# Side-chain variants of a nanobody against a DUF968 domain-containing protein

The site on this DUF968 domain-containing protein posed a mixed chemical problem. Nonpolar side chains on its helices lay beside acidic residues and exposed backbone, so a binder had to cover greasy surface without stranding polar groups away from water. Every structure and binding outcome described here was computed, not measured.

Target sequence: MNGRTPTKKERLYIQAVLTHVGCIACVIDGREIENPELWTELHHDPDYGSTDENCHFHSFGLCVPHHRGVAPGGVRVPSDIAVRHPPLSNCARFVERYGTDELLCAQTWELLPQSVKDEIGFDLSLGEVPGGAK

Starting nanobody sequence: QGQLVESGGGLVQPGGSLRLSCADAGDLFSGSSLAWYRQAPGKERELVARILDSGRILYADFVKGRFTISRDNAKSTLYLQMNSLKPEDTAMYYCARLSFEGPGEFLKFYWGQGTRVTVSA

Modelled complex:
């Protein structure tokens, strides 16, 4: 998100994603991440523009290998890893393995602590929207 | 005696069907994301299907409409209906429950012991 500073609720979401859920691709693979903040970057769904209201709620976490295809600091990376932003190709393998950004965002939202969802006031995994659409 | 117990596996011919069940004696399914994973000999464990608490479902690409995941929260039971089985579906099938643990602040997987599915002529 280049042009708009996150609101307090968006910052709460981002922090919860980075510290509690971690890399959604690793979760789908059945792996736990004990210190996800150290390894996880935020990926924004490109279908939401950088000036769109609430755009930061349409995001999820990816570890550096799954996000950008790099192996930071001696981290072991599978040779056939599917990457969201591969340096020399497209993301078709990632989408085939993990699904669309929309579905990944929905899974990330469901996995948030309930107290976080309660403070934000809606839950994208339920099809709710910011700003009071019931 | 475990938290999650799978059943319904067995030997079946190609084209056959099986229904897997996973029971949770702890009654912890409500509010949880539930999934089936499988692991074939010599391969890594892979997601088969996930059902969110909202009822939204994710299937692995290889399922291609052959399997249906469902849950019955009143009975604390997760199901996987498997139709049109192929030899490639031969694997140990695992039930998984994902929940947030407050003290650790991490998602935790709770795994069953697995039920074996063998598809052969």
């Amino acid at each position: 998100m280049n042009g708009r500073t996150p609101t307090k609720k968006e910052r709460l979401y981002i922090q919860a994603v980075l510290t509690h859920v971690g890399c959604i691709a690793c979760v789908i693979d059945g792996r736990e991440i004990e210190n996800p903040e150290l390894w996880t970057e935020l990926h924004h769904d490109p279908d939401y523009g950088s000036t769109d209201e609430n755009c930061h709620f349409h995001s999820f976490g990816l570890c550096v290998p799954h996000h950008r295809g790099v192996a930071p600091g001696g981290v072991r990376v599978p040779s056939d890893i599917a990457v969201r932003h591969p340096p020399l190709s497209n993301c078709a393998r990632f989408v085939e393995r993990y699904g669309t950004d929309e579905l990944l965002c929905a899974q990330t939202w469901e996995l948030l602590p309930q107290s976080v969802k309660d403070e934000i006031g809606f839950d994208l995994s339920l099809g709710e929207v910011p700003g009071g659409a019931k | 005696q475990g938290q999650l117990v799978e059943s319904g596996g067995g030997l079946v011919q190609p084209g056959g069907s099986l229904r897997l069940s996973c029971a949770d004696a702890g009654d912890l399914f409500s509010g949880s994301s539930l999934a089936w994973y499988r692991q074939a000999p010599g391969k890594e464990r892979e997601l088969v299907a996930r059902i969110l608490d909202s009822g939204r479902i994710l299937y692995a690409d290889f399922v291609k409409g052959r399997f249906t995941i469902s849950r019955d929260n009143a009975k604390s039971t997760l199901y996987l209906q498997m139709n049109s089985l192929k030899p490639e579906d031969t694997a140990m099938y695992y039930c998984a429950r994902l929940s947030f643990e407050g003290p650790g602040e991490f998602l935790k997987f709770y795994w069953g012991q697995g039920t074996r599915v063998t598809v052969s002529a």

Numbering is sequential along each chain, and residues belong to the nanobody unless assigned to the target.

## Variant 1: F106G

Grafting F106G onto the starting design loosened its predicted grip on the target. In CDR3, F106 had rested against target loop residues E34 and P36, and the variant could not be placed reliably. Glycine removes the ring and frees the backbone, either of which may have been costly. F106 was kept.

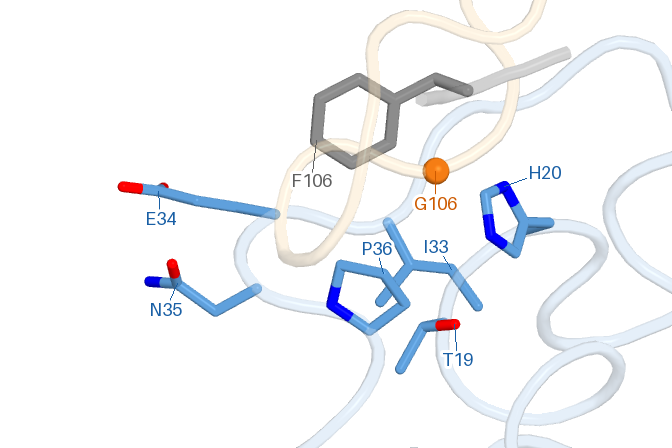
F106G near target H20, E34 and P36, with the old side chain gray, the new one orange and target residues blue. Throughout, dashed lines are the polar contacts of just the one model drawn; the text counts only contacts that most of the models share.

## Variant 2: G31T and F106G

Here is what G31T with F106G did: it sharply lowered predicted affinity. G31, in CDR1, had made no steady contact, while the ring beside target E34 and P36 was again removed. No dependable pose emerged. The comparison with F106G alone suggested a further penalty from threonine, which the contacts did not explain. Neither mutation was retained.

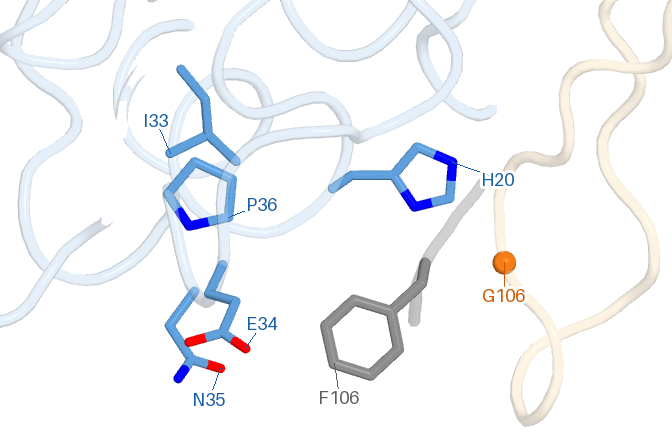
F106G beside target I33, E34 and P36.

## Variant 3: R50H and L98F

Computed for R50H with L98F: much weaker binding. R50, in CDR2, had hydrogen-bonded to target Q107, and L98, in CDR3, had grazed target V27 and L111. The variant's placement was uncertain. Histidine may have been too short or phenylalanine too bulky, but their effects were not separable. Both were dropped.

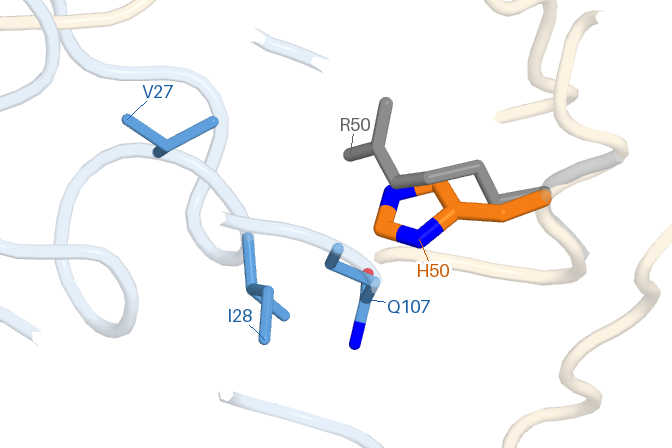
R50H laid onto the earlier design's pose, near target V27, I28 and Q107.

## Variant 4: F109L

The predicted outcome of F109L was a large loss of binding. F109, in CDR3, had covered target V27, G30 and E32, and its backbone had hydrogen-bonded to the last of these. With leucine, no convincing complex was obtained. A branched side chain probably could not replace a flat ring against this loop, and the starting design stood.

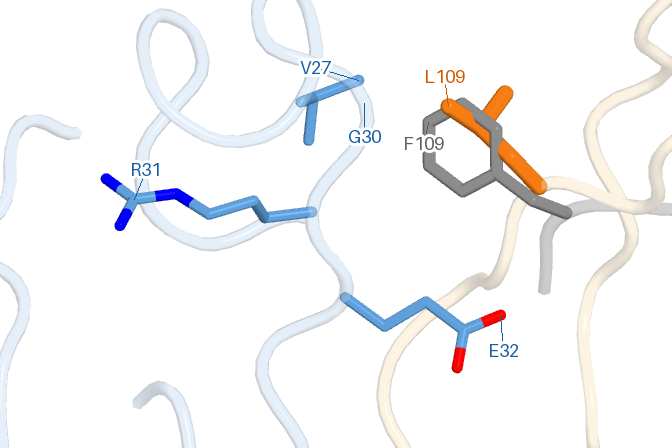
F109L laid onto the earlier design's pose, beside target V27, G30 and E32.

## Variant 5: F100R

Introducing F100R improved the modelled grip on the target. Like phenylalanine, arginine at this CDR3 position lay against target H20 and P113, but it also hydrogen-bonded to the backbone of target H20 and L111. Its long stem and polar tip plausibly preserved packing while satisfying exposed carbonyls. Elsewhere, framework Y37 gained contact with target D29, and R50 bonded to the backbone of target V27. F100R was carried forward.

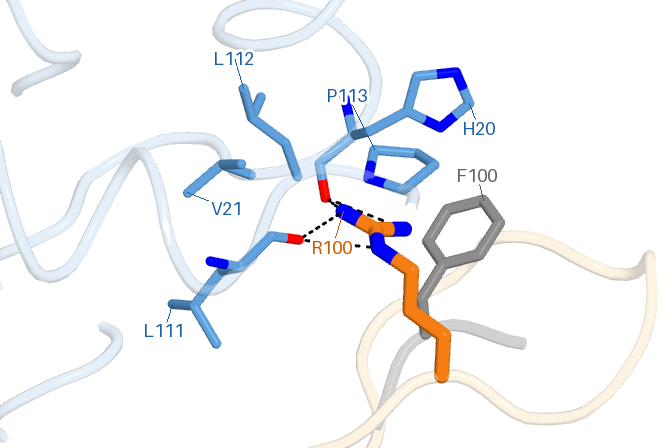
F100R among target H20, L111 and P113.

## Variant 6: R56W and L107Y

What R56W with L107Y did was lower the expected affinity. In CDR2, W56 kept arginine's contacts with target L103 and A106, adding target E102 and a hydrogen bond to the backbone of target S125. In CDR3, Y107 still touched target V21 but exchanged target L111 for V27 and bonded to the backbone of target R31. F106 also gained target T19 and H20. The added contacts did not explain the loss, although leaving target L111 may have mattered. Both mutations were discarded.

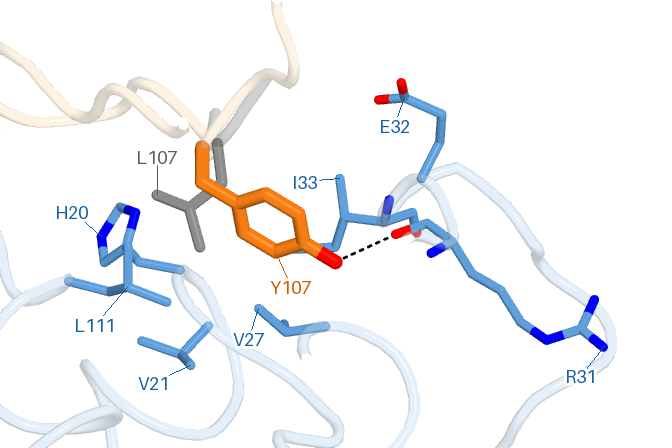
L107Y among target V21, V27, R31 and L111.

## Variant 7: R50H and L58I

Computed for R50H with L58I: far weaker binding. In CDR2, R50 had bonded to the backbone of target V27, and L58 had nestled against target I28, Y98 and L103. No trustworthy pose remained. A second large loss involving R50H cast suspicion on histidine's short reach, though isoleucine's different branching could also have contributed. The pair was set aside.

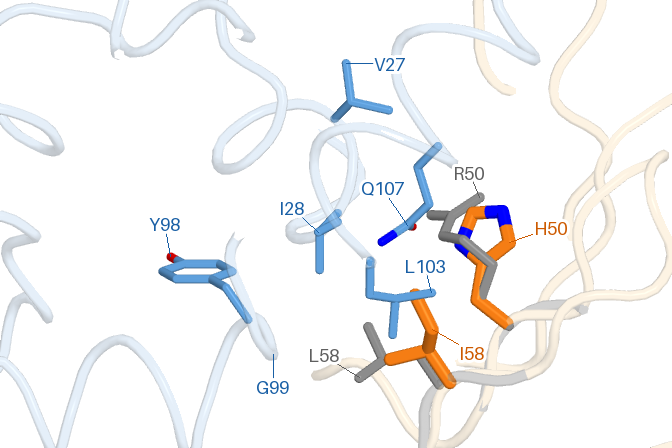
L58I and R50H laid onto the earlier design's pose, near target V27, I28, Y98 and L103.

## Variant 8: F109I

The outcome of F109I was a predicted loss of binding. The CDR3 ring had spanned target V27, G30 and E32, whereas isoleucine reached only target G30. As with leucine, hydrophobicity alone seemed insufficient, and F109 stayed.

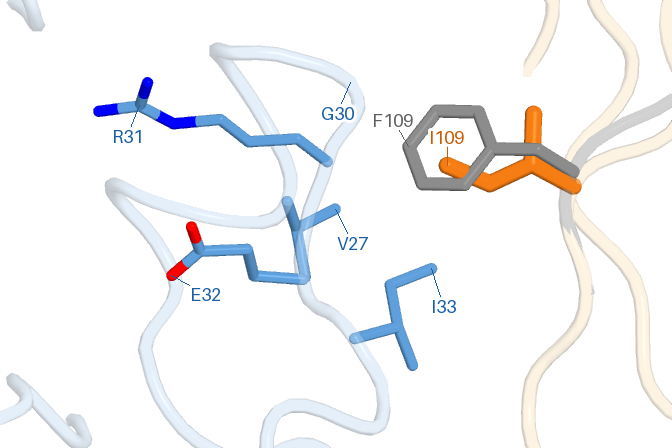
F109I beside target V27, G30 and E32.

## Variant 9: L52F

Grafting L52F onto the best design so far improved its predicted grip. Leucine at this CDR2 position had contacted target Q107 and E110, and the larger ring also reached target L111, probably burying more of the helix's nonpolar surface. Nearby, a hydrogen bond from S54 to target E110 replaced one from the D53 backbone. R56 moved from target A106 to E110 and bonded to the backbone of target S125, while L58 lost target I28. L52F was carried forward with F100R.

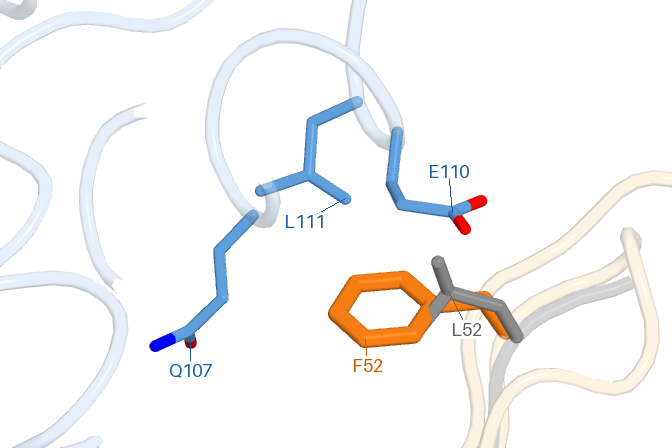
L52F beside target Q107, E110 and L111, with the old binder laid onto the new pose.

## Variant 10: R100P and G102D

Here is what R100P with G102D did: it raised predicted affinity. Proline kept contact with target H20 but gave up target P113 and arginine's hydrogen bonds. Position 102, also in CDR3, made no steady contact before or after. L107 gained target H20, and framework E44 came near the like-charged target D80. These contacts did not readily explain the gain. The mutations may have stiffened CDR3 in a useful shape, but neither was tested alone. Both were adopted.

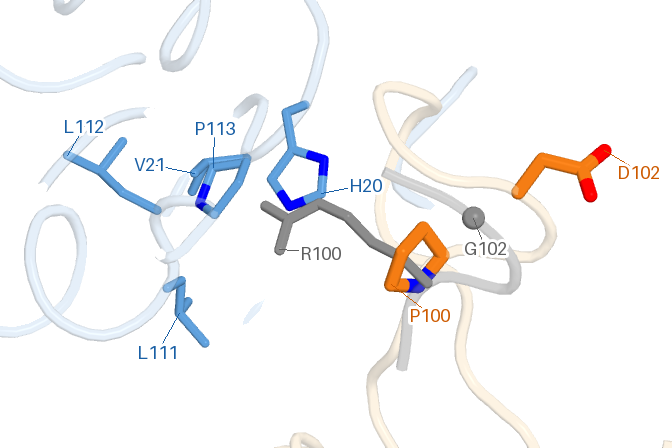
R100P and G102D with target H20, L111 and P113.

## Variant 11: F109Y

Computed for F109Y: much weaker binding. In CDR3, F109 had lain across target V27, G30, R31 and I33. Tyrosine touched target V27, G30 and E32 and hydrogen-bonded to the backbone of target V27, while Y37 lost its packing against target I28 and E44 left target D80. Accommodating the hydroxyl may have shifted the interface at a cost exceeding the new bond's value. Phenylalanine was retained.

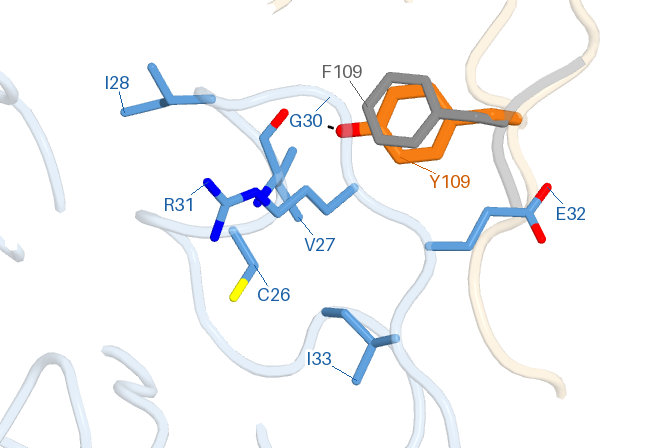
F109Y among target V27, G30, R31, E32 and I33.

## Variant 12: R56K

The predicted outcome of R56K was no real change in binding. Lysine preserved this CDR2 position's contact with target E110 and its bond to the backbone of target S125. It added a salt bridge to target E110, while L58 lost target Q107. Either long, positive side chain appeared adequate, and R56 remained.

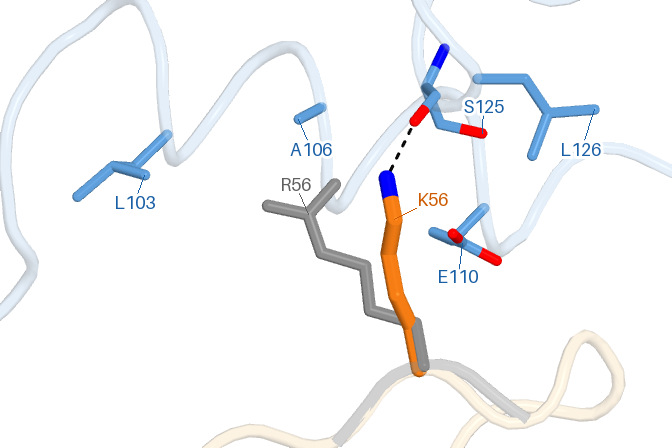
R56K near target E110 and S125.

## Variant 13: S33I and S54H

Adding S33I and S54H greatly loosened the modelled grip. Position 33, in CDR1, only brushed target L111 with either side chain, while H54, in CDR2, lost serine's hydrogen bond to target E110. Y37 lost its bond to the backbone of target G30, F52 lost target Q107, and L98 lost target L111. Extra bulk at either position may have displaced these neighbours. Neither mutation was kept.

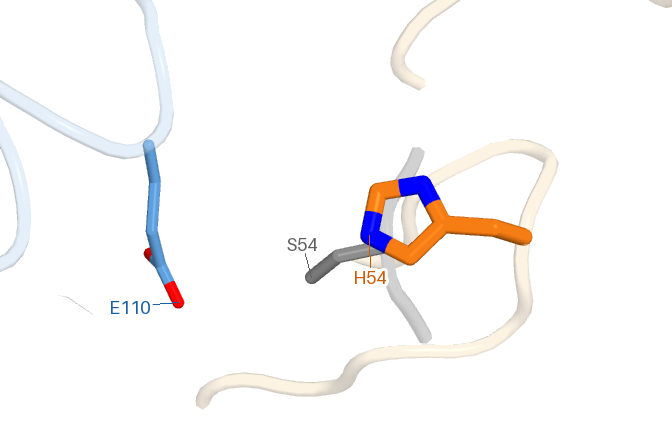
S54H with target E110.

## Variant 14: R50K and F52M

What R50K with F52M did was sharply lower the computed affinity. In CDR2, R50 had by then only skimmed target V27 and I28, whereas F52 had covered target Q107, E110 and L111. The variant had no well-defined placement. Trading a rigid ring for flexible methionine was a plausible cause, but a structural role for arginine could not be excluded. Both mutations were rejected.

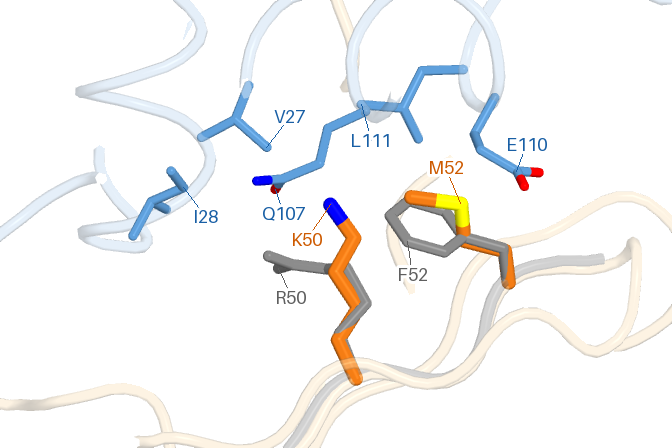
F52M and R50K laid onto the earlier design's pose, near target V27, Q107, E110 and L111.

## Variant 15: E105K

Computed for E105K: essentially unaltered binding. This CDR3 position hydrogen-bonded to target H20 through its backbone in both designs, which probably explained why charge reversal was tolerated. F106 gained contact with target E37 without evident benefit, and E105 was kept.

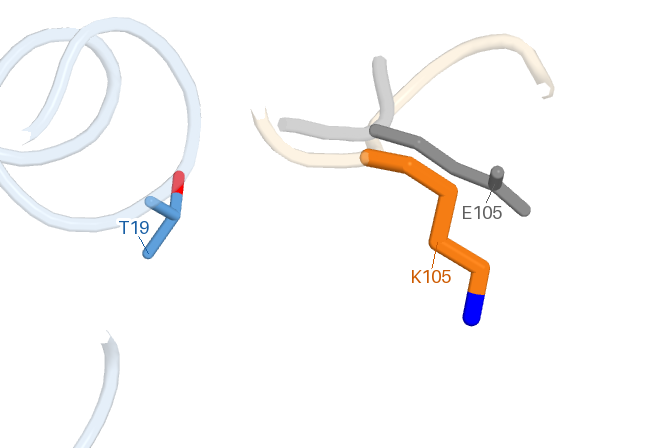
E105K near target T19.

## The design carrying L52F, F100P and G102D

The best design overall was variant 10, which differed from the start by L52F, F100P and G102D. It was predicted to bind far better than the starting design, and its interface was modelled with confidence.

Final nanobody sequence: QGQLVESGGGLVQPGGSLRLSCADAGDLFSGSSLAWYRQAPGKERELVARIFDSGRILYADFVKGRFTISRDNAKSTLYLQMNSLKPEDTAMYYCARLSPEDPGEFLKFYWGQGTRVTVSA

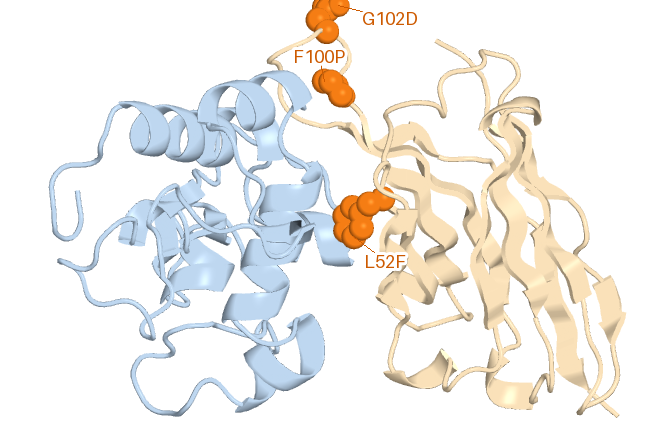
The final complex, with the target pale blue, the nanobody pale orange and the side chains that differ from the start as orange spheres.

## What this target wants from a binder

The predictions favored aromatic rings at three positions. F109 lay over target V27 and the loop from G30 to I33, and leucine, isoleucine and tyrosine all fared worse there. F52 suited the target helix bearing Q107, E110 and L111 better than leucine did. F106, which finally covered target L18, T19, H20 and E34, was preferred to glycine. Beside target H20, arginine surpassed phenylalanine at position 100, and proline paired with D102 did better still.

Around these rings, L98 and L107 supplied nonpolar contact with target L111. Framework Y37 and R45 hydrogen-bonded to the target backbone around G30, and S54 to target E110, although none of these was varied alone. Position 56 accepted arginine or lysine, and position 105 accepted either charge.

The predictions disfavored every pair that replaced R50, as well as joint enlargement of positions 33 and 54 or of 56 and 107. An added hydrogen bond or salt bridge did not reliably help, so the favored approach was to preserve the fit of the rings before seeking further polar contacts.